Engineer: The target is an ASCH domain-containing protein from Actinomycetes: MPRLMSVSLTEAAVVARTKTVTRRMGWLNLKDGDRLTLCRKVMGRKKGEPLVRIVDVEIVSVRREPLWLITPPEVAREGFPDWSPATFIEFFCASHKGCLPDSLVTRIEWRYIETDRQDNAQ

The starting minibinder is: QPLSPLEANKRLLKKFEKRAKDPKTMRKVFKEYKKSGQVKTYKDFLKMTKDSIEQLREELKKLEAAQ

Predicted complex (target, then binder):
Amino acid sequence: MPRLMSVSLTEAAVVARTKTVTRRMGWLNLKDGDRLTLCRKVMGRKKGEPLVRIVDVEIVSVRREPLWLITPPEVAREGFPDWSPATFIEFFCASHKGCLPDSLVTRIEWRYIETDRQDNAQ
Amino acid sequence: QPLSPLEANKRLLKKFEKRAKDPKTMRKVFKEYKKSGQVKTYKDFLKMTKDSIEQLREELKKLEAAQ
């Protein structure tokens, strides 16, 4: 079973397949070739709130790097095509307690696995 | 609403400057950075902090000049 990852803040970019990178504080044991299922919300769902699976991806690279090395093309690939790196960095740091621009993050890059529903359902 | 690049840079610089003036927080963050492999010594951590602040100040000047 692929591991599940929440992408609620960038769900539209995942649906459009324009998000191909994500930065996380953890996921240290993730490796190239691993598969993930991208989900609306994995943890913290209310009672009766369903798990919504969006799409499967295959990891094409994983590395640890300082947050602020993010470039403008990478911000677009994160799902924020109109943001500057500084805007992304501030948003990220506001969302992660203790994170500053020079903190190491796990940079995860993926390709989308498009499943033919007829083949998979049958 | 996302912050403008100018406003985001101002906030990031303020956070670094505040941390740099707080020895207790600097020691706490250093321990985390050392554990994660980002730095080896406190001296290197101080230099990294100083370099980060200088980089943000230079970027802020560029953004202000571009207004």
């Amino acid at each position: 079973m692929p591991r599940l990852m929440s992408v609620s803040l960038t769900e539209a970019a995942v649906v459009a397949r324009t998000k191909t990178v994500t930065r996380r504080m953890g996921w240290l044991n993730l490796k190239d070739g691993d598969r993930l299922t991208l989900c609306r919300k994995v943890m913290g769902r209310k009672k009766g709130e369903p798990l919504v699976r969006i799409v499967d991806v295959e990891i094409v690279s994983v590395r640890r790097e300082p947050l602020w090395l993010i470039t403008p093309p990478e911000v677009a690939r994160e799902g924020f095509p109109d943001w500057s790196p500084a805007t992304f960095i501030e948003f990220f740091c506001a969302s992660h307690k203790g994170c500053l621009p020079d903190s190491l993050v796990t940079r995860i890059e993926w390709r989308y696995i498009e499943t033919d529903r007829q083949d998979n359902a049958q | 609403q996302p912050l403008s690049p100018l406003e985001a840079n101002k906030r990031l610089l303020k956070k670094f400057e505040k941390r740099a003036k707080d020895p207790k927080t600097m020691r706490k963050v250093f321990k985390e950075y050392k554990k994660s492999g980002q730095v080896k010594t406190y001296k290197d951590f101080l230099k990294m902090t100083k370099d980060s602040i200088e980089q943000l100040r230079e970027e802020l000047k560029k953004l202000e000049a571009a207004q």

Analyst: All structures and binding effects discussed here are computed predictions rather than measurements.

Engineer: What does P2E/K15L do to the binder?

Analyst: It is predicted to weaken binding. The binder's P2, in the opening loop, rests on target W83, while K15 in helix 1 forms a salt bridge with target E90. Leucine cannot keep that charge pair, but the variant has no reliable placement, and neither change can be blamed alone. The starting design remains the current lead.

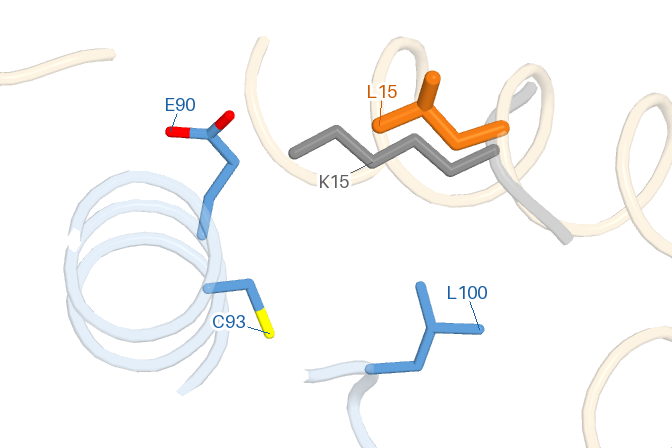
K15L overlaid on the earlier pose, with the old side chain gray, the new one orange, and target E90, C93 and L100 blue. In every panel, a dashed line is a polar contact in that particular model; the description keeps to bonds found in a majority of the models.

Engineer: What about L3K, in the opening loop?

Analyst: The variant is less likely to bind, by the model. L3 lies against target E90, and its backbone hydrogen-bonds to target T87. Lysine might seem a natural partner for glutamate, but no dependable pose supports that pairing. Leucine's nonpolar packing may matter more.

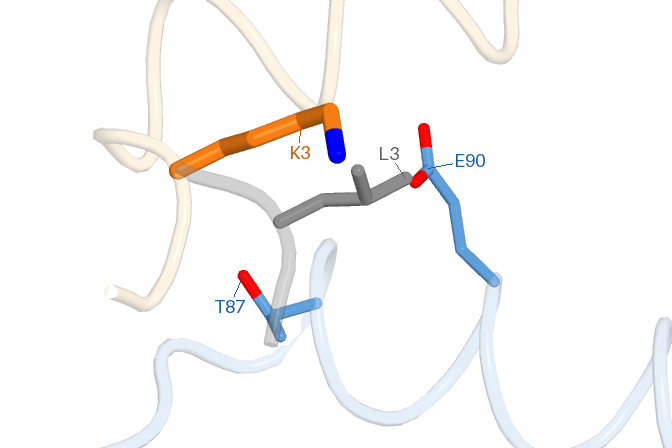
L3K beside target T87 and E90.

Engineer: And Q55F, in helix 3?

Analyst: That change is predicted to impair binding. Q55 only grazes target W68. Phenylalanine could in principle pack against that ring, but the variant's placement is uncertain, so the contacts leave the setback unexplained.

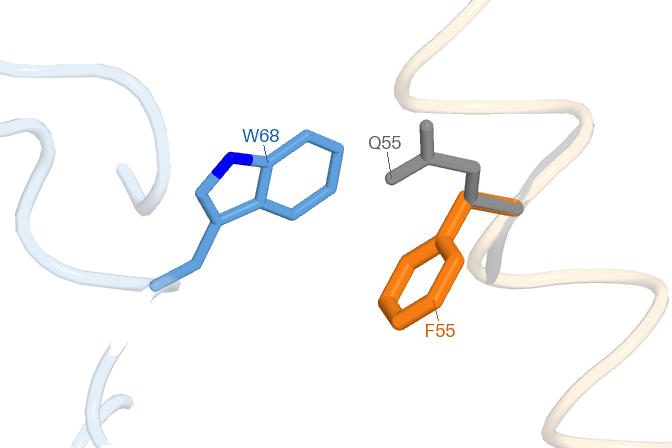
Q55F overlaid on the earlier pose, with target W68.

Engineer: How does F16R in helix 1 fare?

Analyst: It is predicted to be harmful. F16 sits against target P101 and D102, and the arginine variant finds no convincing pose. Aromatic rings pack well on proline, which may be worth more here than a positive charge near D102.

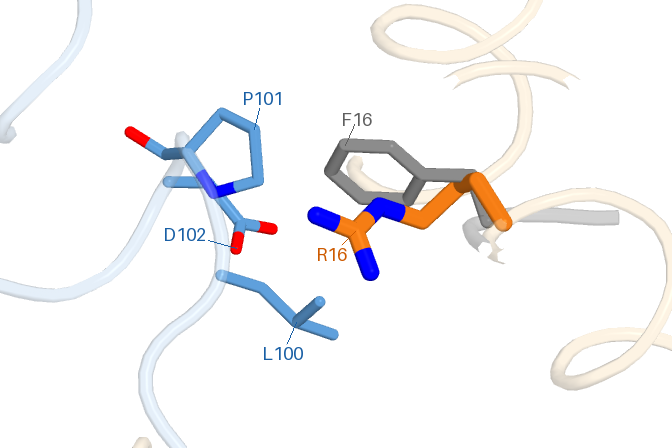
F16R overlaid on the earlier pose, with target L100, P101 and D102.

Engineer: What happens with P5H/R19N, both in helix 1?

Analyst: Binding is predicted to weaken. P5 touches target S84, while R19 leans on target L100 and forms a salt bridge with D102. Asparagine lacks arginine's reach and charge, a plausible cost, though paired changes and an unresolved pose leave the cause open.

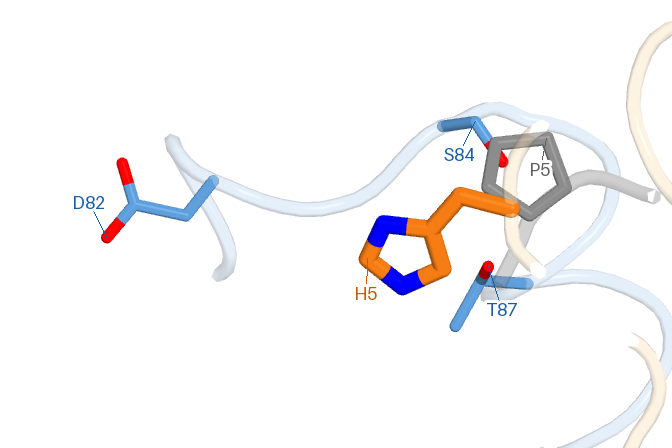
P5H beside target D82, S84 and T87.

Engineer: And V29M/Q38I, in helix 2 and the following loop?

Analyst: This pair is predicted to strengthen binding greatly. V29 has no consistent target contact, whereas the longer methionine reaches target D102 and S103. Isoleucine keeps Q38's contact with target L104 and adds P66, plausibly suiting those nonpolar strand residues better than a polar amide does. Either change or both could be responsible, and both enter the current lead.

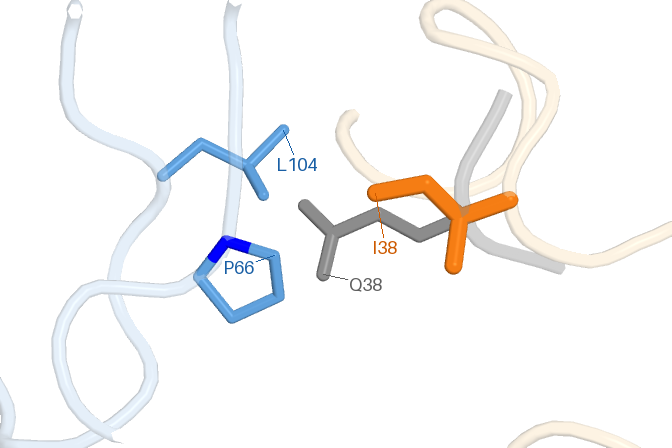
Q38I with target P66 and L104, the old binder overlaid on the new pose.

Engineer: From there, what does P2H/I38F do?

Analyst: By the model, it makes the design far less likely to bind. Histidine retains target W83 and adds T87. Phenylalanine retains target P66 but trades L104 for L69. Contacts also appear elsewhere, including binder Y33 and M48 with target W68, so added contacts are no guarantee of improvement. They don't explain this drop, and the current lead stays.

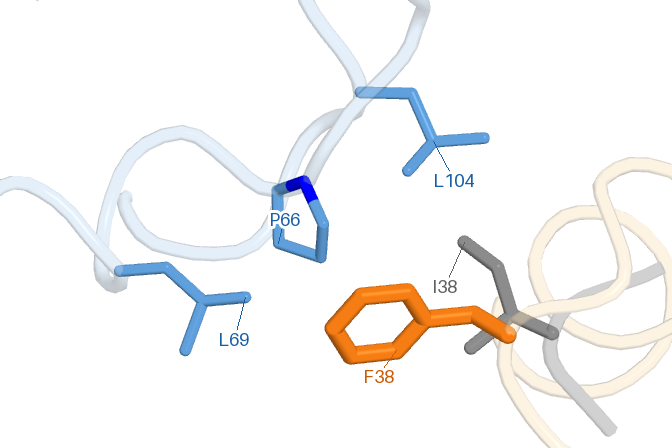
I38F beside target P66, L69 and L104.

Engineer: What about A8L/R19H, in helix 1?

Analyst: It is predicted to impair binding severely. The small A8 sits against target A86, where leucine may not fit, and histidine is unlikely to preserve R19's salt bridge with target D102. The variant cannot be placed reliably, so both explanations are tentative.

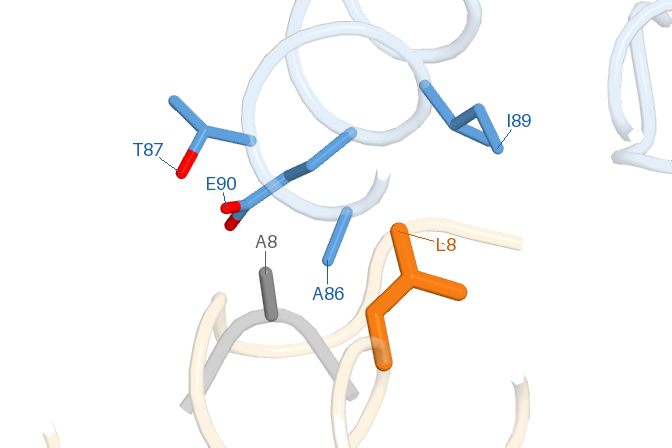
A8L beside target A86, T87, I89 and E90.

Engineer: How does Y33W in helix 2 compare?

Analyst: Weaker binding is predicted. In the current lead, Y33 lies against target P66 and L104 and hydrogen-bonds to the backbone of D102. Tryptophan keeps that bond and P66, and gains packing with target W68 and D102, but loses L104. The smaller ring may fit the strand surface better.

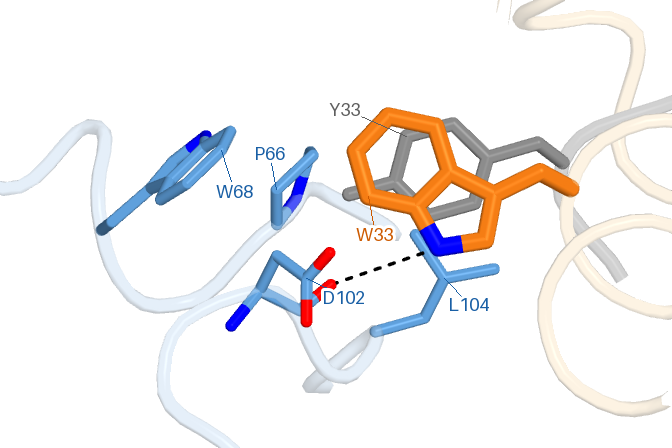
Y33W beside target P66, W68, D102 and L104.

Engineer: And K15W, in helix 1?

Analyst: It is predicted to improve binding greatly and joins the current lead. Lysine pairs with target E90 and touches P101. Tryptophan gives up the salt bridge and spreads over the target's L100, P101 and D102 loop, where its broad ring probably more than repays the loss. Elsewhere, binder A8 gains target T87, and binder Y33 and M48 engage target W68, while binder L12 and F16 lose target E90 and D102, respectively.

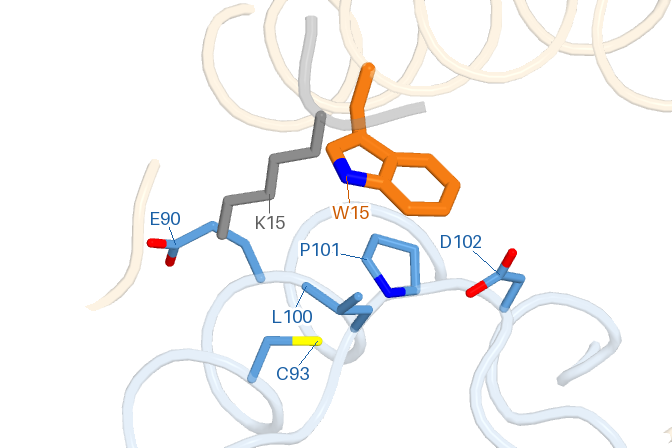
K15W beside target E90, L100, P101 and D102.

Engineer: What does D44E in helix 3 do?

Analyst: It is predicted to be harmless but brings no clear gain, so it is not kept. Neither acidic side chain makes lasting contact with the target.

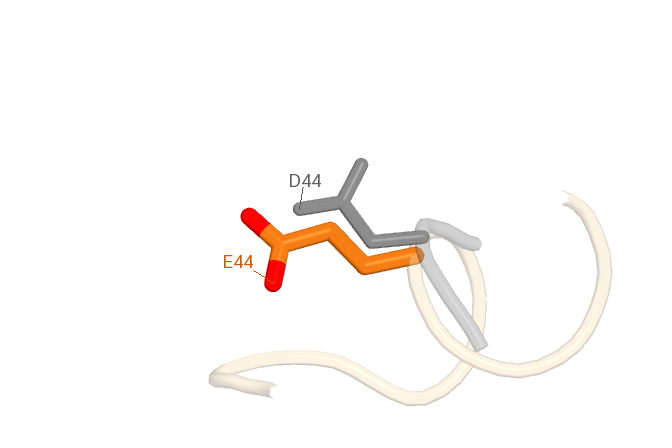
D44E, with no target residue near enough to draw.

Engineer: And S4H, in the opening loop?

Analyst: Predicted binding is about the same. Serine and histidine both merely brush target T87, so the larger side chain seems to find little to hold. S4 stays.

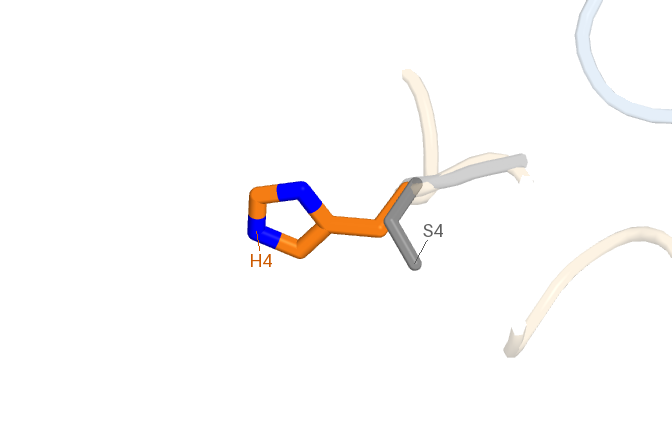
S4H, with no target residue within drawing range.

Engineer: How does F16D in helix 1 turn out?

Analyst: The change is predicted to be harmful. F16 now touches target W68 and P101. Aspartate keeps only W68, although binder R19 also comes to meet that ring. Since arginine at position 16 is unfavorable too, the site appears to prefer a nonpolar ring to either charge.

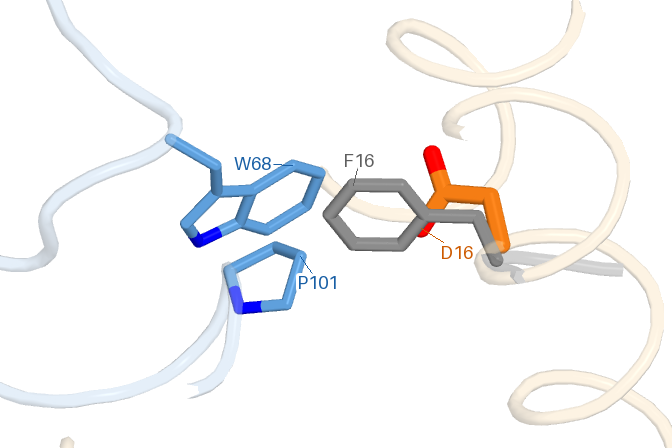
F16D beside target W68 and P101.

Engineer: What about P2L/A8I?

Analyst: Together they are predicted to weaken binding sharply. Position 2 lets go of target W83, while isoleucine keeps target A86 and T87 and adds E90. Despite some new contacts elsewhere, binder L3 loses its hydrogen bond to target T87 and its packing on E90, and binder P5 leaves target S84. Either change could be dislodging the binder's N-terminal end.

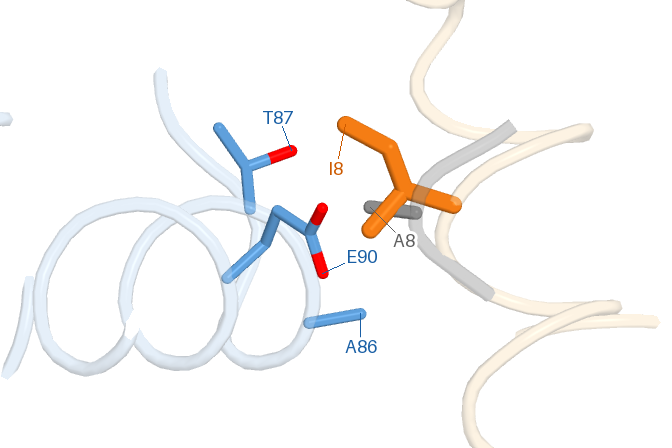
A8I beside target A86, T87 and E90.

Engineer: And a trial of A8M alone?

Analyst: That design is far less likely to bind, by the model. Alanine nestles against target A86 and T87, and methionine yields no trustworthy pose. There is probably little room against this target helix, which also fits the paired trials containing leucine and isoleucine here.

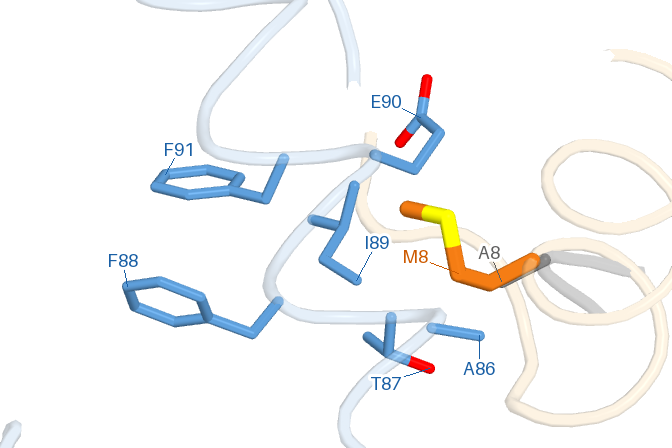
A8M overlaid on the earlier pose, with target residues A86 through F91.

Engineer: What does S52Y in helix 3 do?

Analyst: It is predicted to be helpful and enters the current lead. Both side chains contact target W68, but tyrosine presumably offers that ring a broader surface than serine can. Binder F16 also regains target D102.

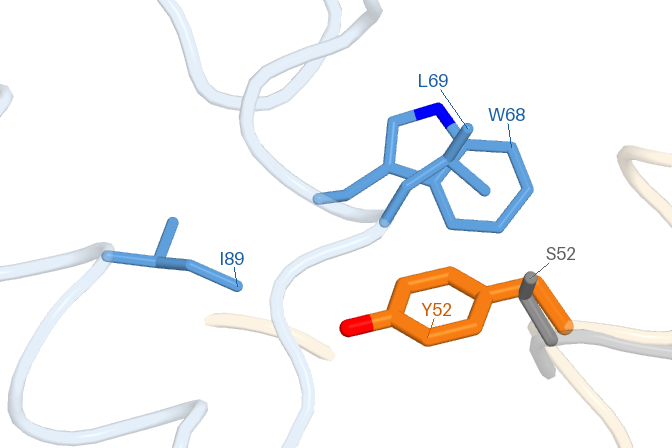
S52Y beside target W68, L69 and I89.

Engineer: And Y52F at the same position?

Analyst: The model finds it about equally likely to bind. Phenylalanine still rests on target W68, suggesting that the ring matters and the hydroxyl is dispensable. Tyrosine stays.

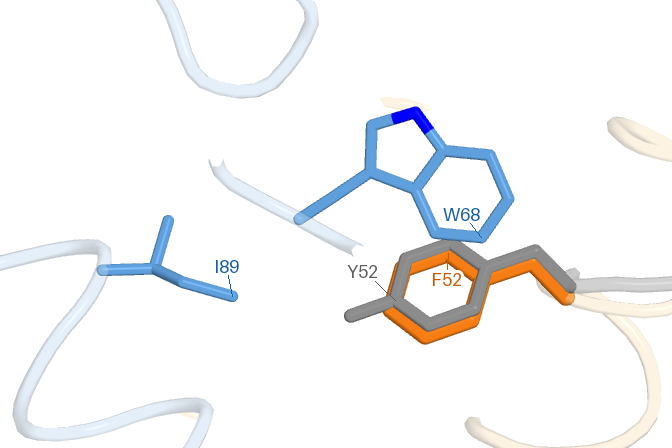
Y52F beside target W68 and I89.

Engineer: Which design is best overall?

Analyst: The one carrying K15W/V29M/Q38I/S52Y, which has a confidently modelled interface and is predicted to bind far better than the start: QPLSPLEANKRLLKWFEKRAKDPKTMRKMFKEYKKSGIVKTYKDFLKMTKDYIEQLREELKKLEAAQ

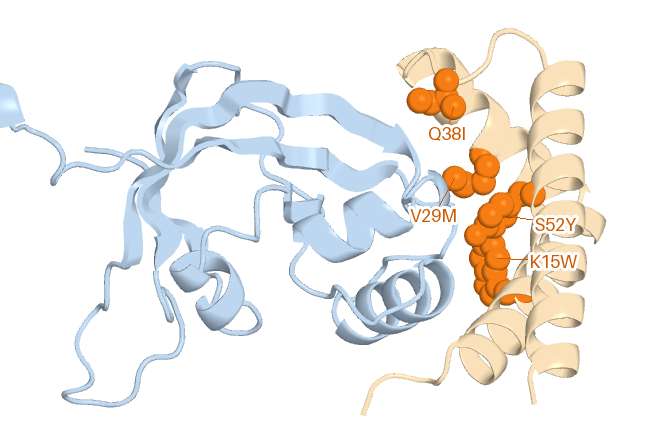
The whole final complex, with the target pale blue, the binder pale orange, and side chains that differ from the start as orange spheres.

Engineer: What does this target want from a binder?

Analyst: The predictions favor aromatic packing around target W68 and the L100 to D102 loop. On the binder, that means tryptophan at 15, phenylalanine at 16, and tyrosine or phenylalanine at 52, with M48 alongside. At 33 they favor tyrosine, which lies on target P66 and L104 and hydrogen-bonds to W68 and the D102 backbone. Binder M29 and I38 are favored as a pair, reaching target D102 and P66, respectively.

Against the target helix carrying A86 and T87, the predictions favor a small alanine at binder position 8. The best design also retains the packing of its own P2, L3, P5 and L12, plus salt bridges from R11 to target E90 and from R19 to target D102, though of these only L3 is varied alone.

The predictions argue against bulk at binder position 8, charge at 16, lysine at 3, tryptophan at 33 and phenylalanine at 55. The changes tried at positions 4 and 44, which have little or no target contact, make little predicted difference.